# Tuning an antibody Fv against chorismate mutase

The target is chorismate mutase: MSETPNPEEMSLEELRREIEDIDREIVELIARRTYVADTVAAVKDERDLPTTDEGQEERVMERAGENAEQFDVDANLVKAIFRLLIELNKVEQRESR

The starting Fv, numbered sequentially along each chain, is: VH: EVQLQQSGAELVKAGASVKLSCPASGLTLHIDIAHWVKQRPEQGLEWIGRIIPHKRKTKFDPKFQGKATITADTSSNTAYLQLSSLTSEDTAVYYCARMYTLALKYWGQGTTLTVSS VL: DIQMTQSSSSFSVSLGDRVTITCKATEDINDQLAWYQQKPGSAPRLLISGADTLETGVPSRFSGSGSGKDYTLSITSLQTEDVATYYCQQYKKVIWTFGGGTKLEIK

Computed backbone of the complex, before any changes:
């Protein structure tokens, strides 16, 4: 949890360190997201539930775009990032088998 | 502790303009987005619009285009609502609110605006 | 714009009742819905976000459910402090809209 001053009040060095901290937090969240996704997959296997990945992937992509619009960040670029996160999860799952 | 302390009640003549303020304190914001909400006694809550202060970008419900202007001062964590060409329909309580995640968690106490003829 | 309809403007209720308040959107809002409580003379209070996620400090007798266009707020054992007006609000689109409100009144 970071209590960060207004960026307009920060020095260049402080801004660079803030970005470095944000980048580390992004990687930590990617790791957590992957762990949660693996857990969902394991629960589905134990319950013999169908793996309808394409429907879930579409909902994830749609929500990512809508959330991006709420924060005024480019929705198409955010969707592209989430596409890569989905593909990362698939690679991690194959390598852990 | 998060607090939004809205400016005090206003009595303003029809046809004039008014600018309401909402300084915030205690916020630990990664992204600061300020919203304004109108409430007349019979009509419930109406969303007016919001501003992303560091981008100075606003969005408004179409009903308030031309009526409302939202601005912000990032150095003082203050959001403002300006209402123009006041009529009796503008008599209401006006709330400022701040997002946490995607919902309005933090609300000011409301500013009562009365428009006199 | 997405319109939000709360079909009942008021309910007469008794202490201890289970109360269900409904909210309907004109299009699928993908669980991007909040519920607010407002008591006379006070600002609204956020109860629920994401259709079903209870905000910190909100009593567990409150719950939210629904999907698509249809959402509900439930109070399982009404208490005196729950007498208020309740609003739903969608945040799926950038232009936000509130429902008309549902007022709870003690019989």
């Amino acid at each position: 949890m970071s209590e960060t001053p207004n960026p307009e009040e920060m020095s260049l060095e402080e801004l660079r360190r803030e970005i470095e901290d944000i980048d580390r937090e992004i990687v930590e969240l990617i790791a957590r997201r992957t762990y949660v996704a693996d857990t969902v997959a394991a629960v589905k296997d134990e319950r013999d539930l169908p793996t309808t990945d394409e429907g879930q992937e579409e909902r994830v992509m749609e929500r990512a775009g809508e959330n991006a619009e709420q924060f005024d960040v480019d929705a198409n670029l955010v969707k592209a990032i989430f596409r890569l996160l989905i593909e990362l999860n698939k690679v991690e799952q194959r390598e852990s088998r | 502790e998060v607090q939004l302390q809205q400016s005090g009640a206003e009595l303003v003549k029809a046809g004039a303009s008014v600018k309401l303020s909402c300084p915030a304190s205690g916020l630990t914001l990664h992204i600061d987005i300020a919203h304004w909400v109108k409430q007349r006694p019979e009509q419930g809550l109406e969303w007016i619009g919001r501003i992303i202060p560091h981008k100075r970008k606003t969005k408004f419900d179409p009903k308030f285009q031309g009526k409302a202007t939202i601005t912000a001062d990032t150095s003082s964590n203050t959001a403002y609502l300006q209402l123009s060409s006041l009529t009796s329909e503008d008599t209401a309580v006006y709330y400022c609110a701040r997002m946490y995640t995607l919902a309005l968690k933090y609300w000011g106490q409301g500013t009562t605006l009365t428009v006199s003829s | 714009d997405i319109q939000m309809t709360q079909s009942s403007s008021s309910f007469s209720v008794s202490l201890g009742d289970r109360v269900t308040i409904t909210c309907k959107a004109t299009e699928d809002i993908n669980d991007q819905l909040a519920w607010y409580q407002q008591k006379p003379g006070s600002a609204p209070r956020l109860l629920i976000s994401g259709a079903d996620t209870l905000e910190t400090g909100v009593p567990s007798r409150f719950s939210g459910s629904g999907s698509g266009k249809d959402y509900t707020l439930s109070i399982t054992s009404l208490q005196t402090e729950d007498v208020a007006t309740y609003y739903c609000q969608q945040y799926k689109k950038v232009i936000w809209t509130f429902g008309g409100g549902t007022k709870l009144e003690i019989k």

Every structure and outcome here is a computed prediction, untested by experiment.

## Round 1: heavy 50

Swapping R to N at heavy position 50 leaves the Fv a much weaker predicted binder. In CDR-H2, R50 only grazes target E69 and Q70, yet the variant has no reliable pose. So slight a contact does not explain the loss, though arginine's charge may suit this acidic surface.

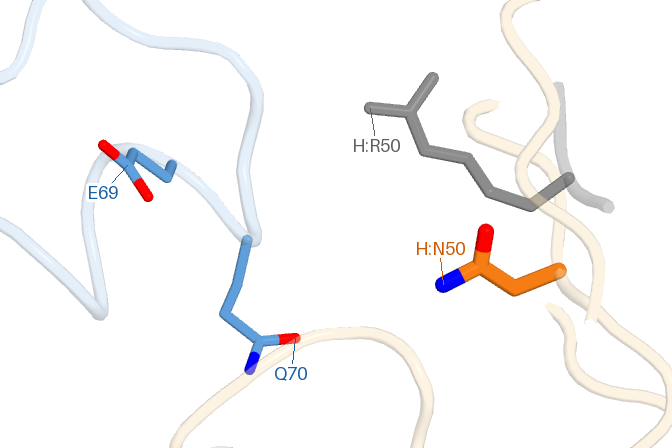
Heavy R to N at position 50 near target E69 and Q70, with the old side chain gray, the new one orange and target residues blue. In every panel, a dashed line is a polar contact in that particular model; the text counts only contacts that most of the models share.

## Round 2: heavy 55 and light 31

With K to H at heavy position 55 and D to E at light position 31, predicted target engagement falls far below the incumbent's. Heavy K55 packs against target D72, forms a salt bridge with it and hydrogen bonds to its backbone, while light D31 just brushes target R63. The variant cannot be placed confidently. Histidine, shorter and mostly neutral, is a plausible culprit, but neither swap is tested alone.

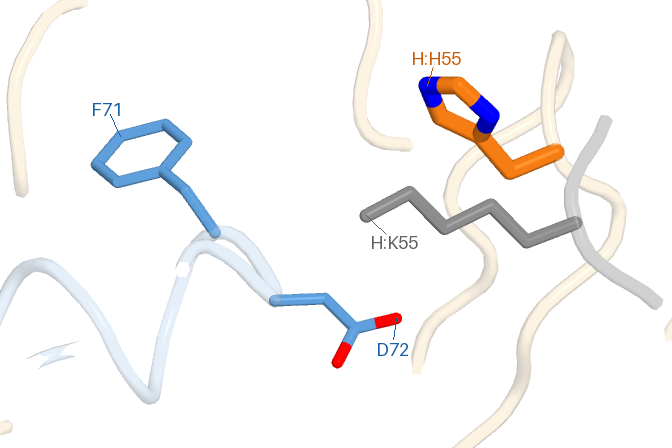
Heavy K to H at position 55, with target F71 and D72.

## Round 3: light 30 and 94

For N to Q at light position 30 plus V to E at light position 94, modelled binding strength seems far lower than the incumbent's. Light N30 hydrogen bonds to target R63 through backbone and side chain, and light V94 rests on target E69. No dependable pose emerges. A glutamate beside E69 could be repelled, although the longer glutamine may also contribute.

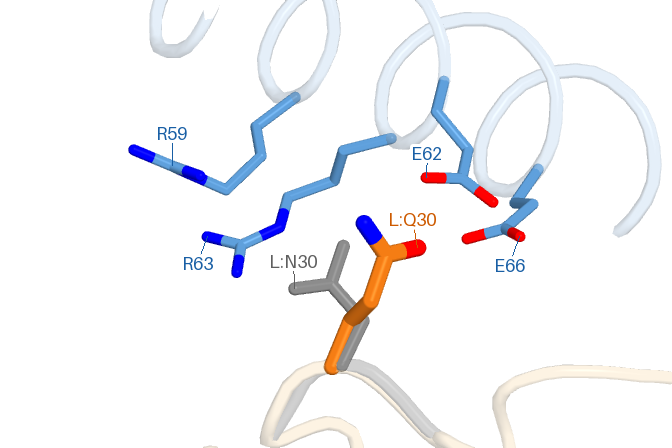
Light N to Q at position 30, with the variant laid onto the earlier design's pose beside target R59, E62, R63 and E66.

## Round 4: heavy 57

Relative to the incumbent, K to Y at heavy position 57 makes the predicted interaction much weaker. Like its CDR-H2 neighbor K55, heavy K57 lies against target D72 and forms a salt bridge with it. Tyrosine is bulky and uncharged, and the variant's placement is uncertain. This lone swap suggests that D72 needs a positive partner here.

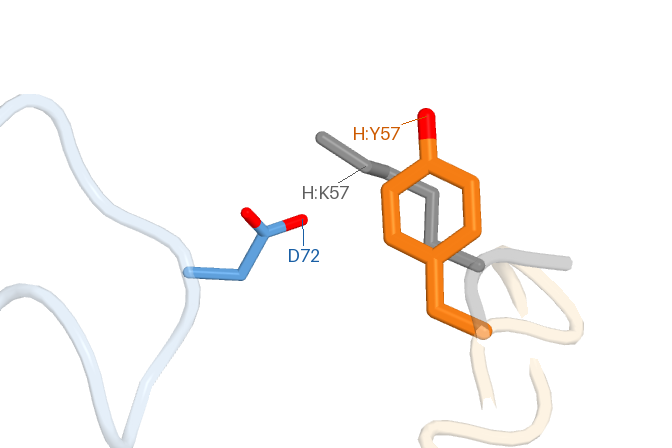
Heavy K to Y at position 57, with target D72.

## Round 5: heavy 50 and light 92

Swapping R to Y at heavy position 50 and K to Y at light position 92 leaves a far weaker predicted binder, without a trustworthy pose. Heavy R50 sits at the edge of target E69 and Q70, while light K92 in CDR-L3 packs and pairs its charge with target E66. Both swaps remove a positive charge facing glutamate, so either could be responsible.

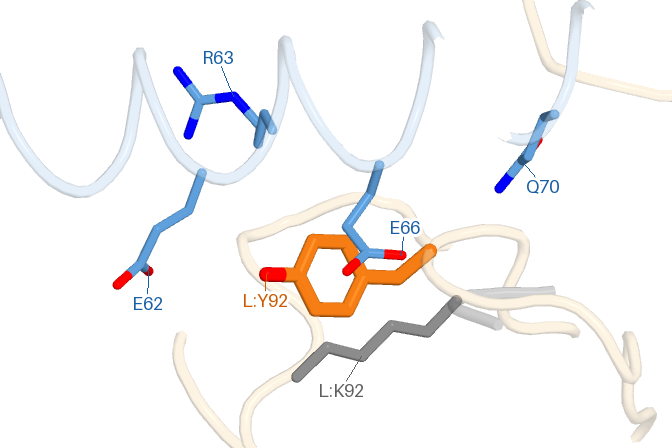
Light K to Y at position 92, with target E62, R63, E66 and Q70.

## Round 6: heavy 29 and 30

With L to M at heavy position 29 and H to R at heavy position 30, predicted engagement improves on the incumbent's. Neither original CDR-H1 residue touches the target steadily. Flexible M29 now packs against target P7 and E18, while R30 finds no steady partner. Elsewhere, light Q32 gains a hydrogen bond to target N67, and light W96 stops packing on target Q70. The credit cannot be divided, and both swaps enter the new incumbent.

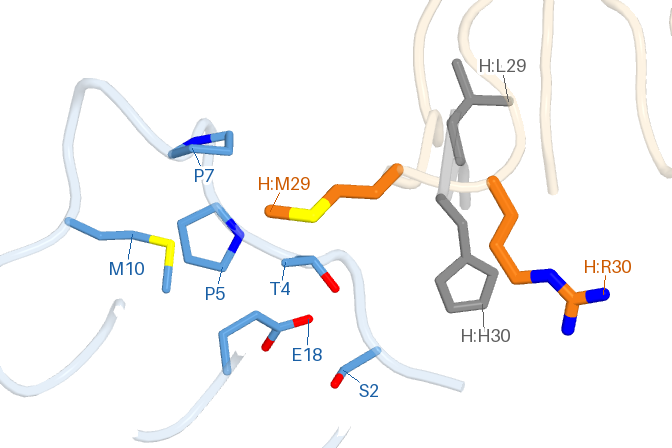
Heavy L to M at position 29 and H to R at position 30, with target S2, T4, P5, P7, M10 and E18.

## Round 7: heavy 26 and light 30

For G to S at heavy position 26 plus N to Y at light position 30, computed binding strength seems far below the incumbent's. Heavy G26 skims target E3, and light N30 hydrogen bonds to target R63. The variant settles into no convincing pose. Tyrosine may crowd the target helix, or serine may restrict a loop that relies on glycine's flexibility.

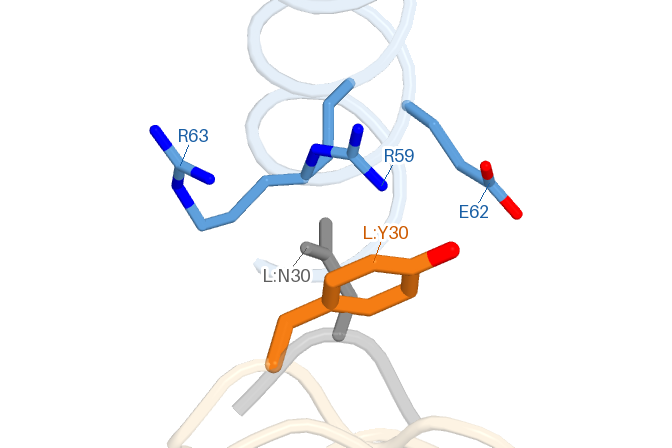
Light N to Y at position 30, with target R59, E62 and R63.

## Round 8: light 30

Relative to the incumbent, N to L at light position 30 makes the predicted interaction stronger. Leucine gives up asparagine's side-chain hydrogen bond to target R63, keeps the backbone one, and packs against target R59, E62 and R63. These charged residues have hydrocarbon stems, which probably offer leucine a nonpolar seat. Meanwhile, the salt bridge to target E66 passes from light K92 to light K93. The swap is carried forward.

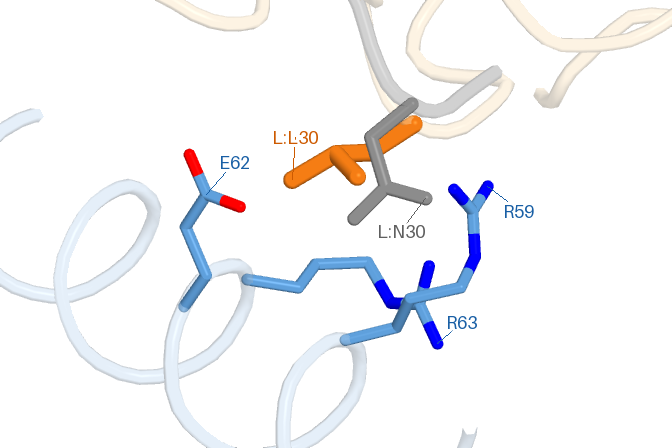
Light N to L at position 30, with target R59, E62 and R63.

## Round 9: light 32

Swapping Q to L at light position 32 leaves a weaker predicted binder. Both side chains pack against target R63, but only glutamine can hydrogen bond to target N67. New packing between heavy T28 and target E3 apparently does not compensate. Although close to light L30 in CDR-L1, this position seems to need a polar tip.

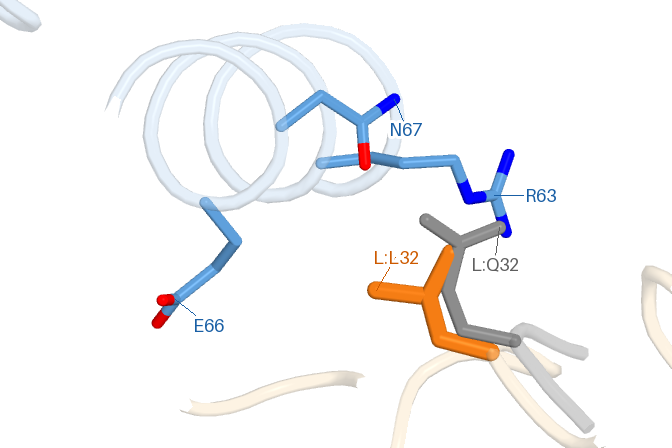
Light Q to L at position 32, with target R63, E66 and N67.

## Round 10: heavy 26 and 101

With G to K at heavy position 26 and T to P at heavy position 101, predicted engagement is comparable to the incumbent's. K26 trades glycine's backbone hydrogen bond to target E3 for a salt bridge. In CDR-H3, P101 grazes target F71, where threonine had no steady contact. Heavy R30 pairs with target E25 and light W96 packs on target Q70 again, but heavy L102 leaves target N67. Gains and losses may cancel, and neither swap is kept.

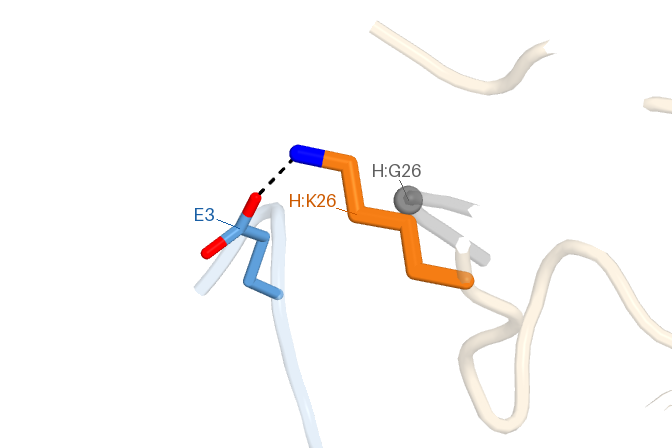
Heavy G to K at position 26, with target E3.

## Round 11: heavy 27 and light 92

For L to F at heavy position 27 plus K to R at light position 92, predicted binding strength seems far lower than the incumbent's. Heavy F27 forms a backbone hydrogen bond with target T4, which leucine only brushed. Light R92 keeps lysine's contacts with target E62, E66 and Q70, adding a salt bridge to E66. Heavy T28, R30 and I31 also gain contacts, while heavy M29 loses target P7 and E18. These mostly favorable-looking changes do not explain the drop.

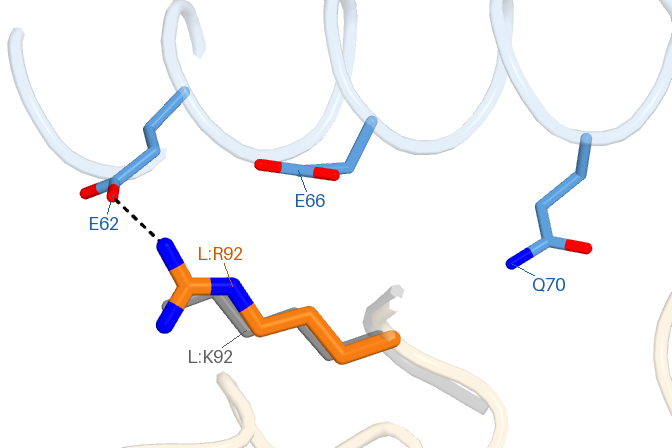
Light K to R at position 92, with target E62, E66 and Q70.

## Round 12: heavy 26 and 53

Relative to the incumbent, G to K at heavy position 26 together with P to L at heavy position 53 makes the predicted interaction stronger. K26 only skims target E3, losing glycine's backbone hydrogen bond, and position 53 has no steady contact before or after. However, heavy L27, T28 and M29 now hydrogen bond through their backbones to target T4, as M29 releases target P7 and E18. The benefit may come indirectly from loop shape, though round 11 shows that reaching T4 is no guarantee. Both swaps are carried forward.

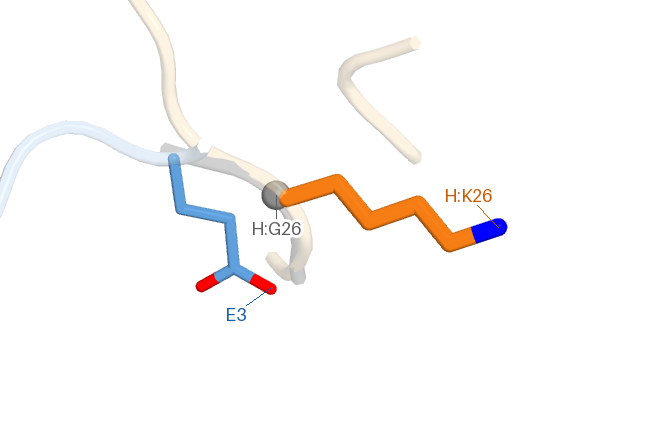
Heavy G to K at position 26, with target E3.

## Round 13: heavy 55

Swapping K to G at heavy position 55 leaves a much weaker predicted binder. Glycine retains none of lysine's packing, hydrogen bonding or charge pairing with target D72, and the CDR-H1 backbone bonds to target T4 also disappear. This isolated swap suggests that K55 anchors the wider interface, consistent with round 2.

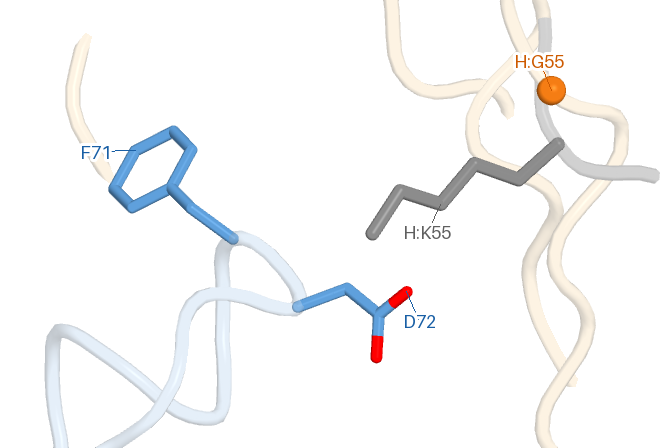
Heavy K to G at position 55, with target F71 and D72.

## Round 14: light 30 and 96

With L to N at light position 30 and W to Y at light position 96, predicted engagement is reduced. N30 replaces leucine's broad packing with a hydrogen bond to target R59. The smaller Y96 hardly reaches target Q70, where tryptophan both packed and hydrogen bonded. Heavy L102 loses target N67, and light Q32 loses target R63 and N67. Either swap could loosen the hold on this helix.

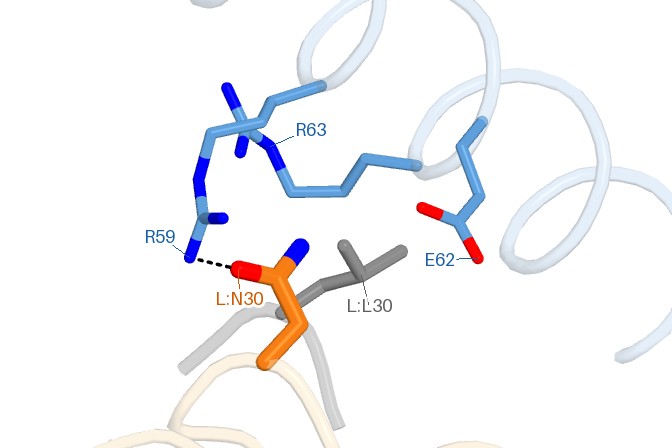
Light L to N at position 30, with target R59, E62 and R63.

## Round 15: heavy 26 and light 30

For K to G at heavy position 26 plus L to N at light position 30, modelled binding strength seems lower than the incumbent's. Heavy position 26 grazes target E3 either way. Light N30 hydrogen bonds to target R59 and R63, but of leucine's packing it retains only that on R59. Other contacts shift in both directions. Round 8 points toward the lost leucine, although this pair cannot isolate it.

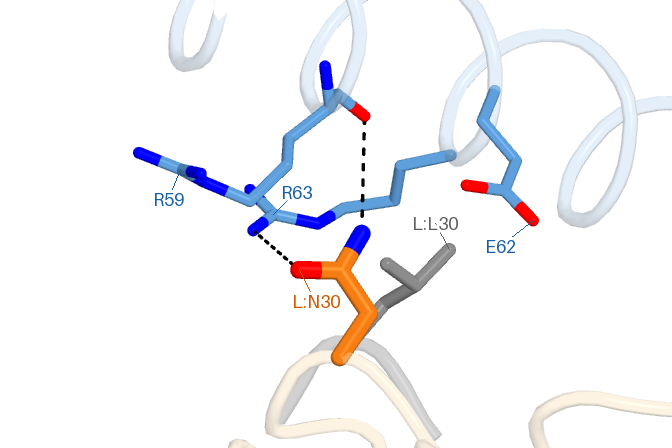
Light L to N at position 30, with target R59, E62 and R63.

## The final design

The overall best comes from round 12, with a confidently modelled interface and far stronger predicted binding than the start. It carries heavy K26, M29, R30 and L53, plus light L30.

Its sequence is: VH: EVQLQQSGAELVKAGASVKLSCPASKLTMRIDIAHWVKQRPEQGLEWIGRIILHKRKTKFDPKFQGKATITADTSSNTAYLQLSSLTSEDTAVYYCARMYTLALKYWGQGTTLTVSS VL: DIQMTQSSSSFSVSLGDRVTITCKATEDILDQLAWYQQKPGSAPRLLISGADTLETGVPSRFSGSGSGKDYTLSITSLQTEDVATYYCQQYKKVIWTFGGGTKLEIK

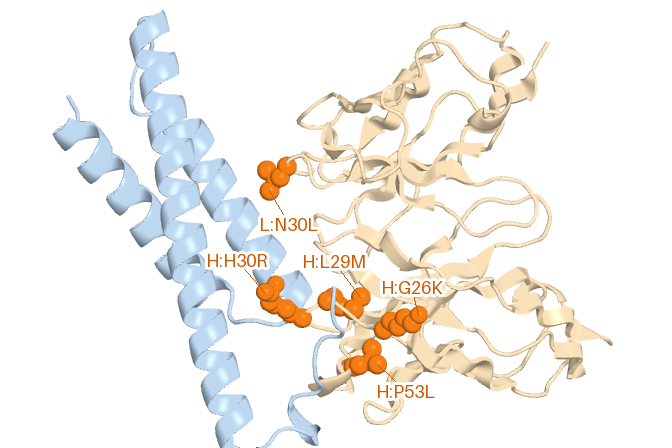
The whole final complex, with the target pale blue, the binder pale orange and side chains that differ from the start as orange spheres.

## What this target wants

The predictions favor positive charge facing the target's acids, most clearly lysines at heavy 55 and 57 around target D72. Light K92 and K93 meet target E62 and E66, and heavy R50 is worth keeping despite its slight contact.

They also favor well-placed nonpolar side chains. Leucine at light 30 covers the stems of target R59, E62 and R63. Heavy I31, I33, I52, M99 and L102 gather around target F71, though none is varied here.

Polar partners complete the modelled interface: light Q32 for target N67, light W96 and the CDR-L3 backbone for target Q70, and the CDR-H1 backbone for target T4.

The predictions argue against removing the charges beside target D72 or making light 32 nonpolar. Paired swaps cast less certain doubt on an acid at light 94, tyrosine at light 30, 92 or 96, and the combination of heavy F27 with light R92, whose extra contacts come with weaker predicted binding.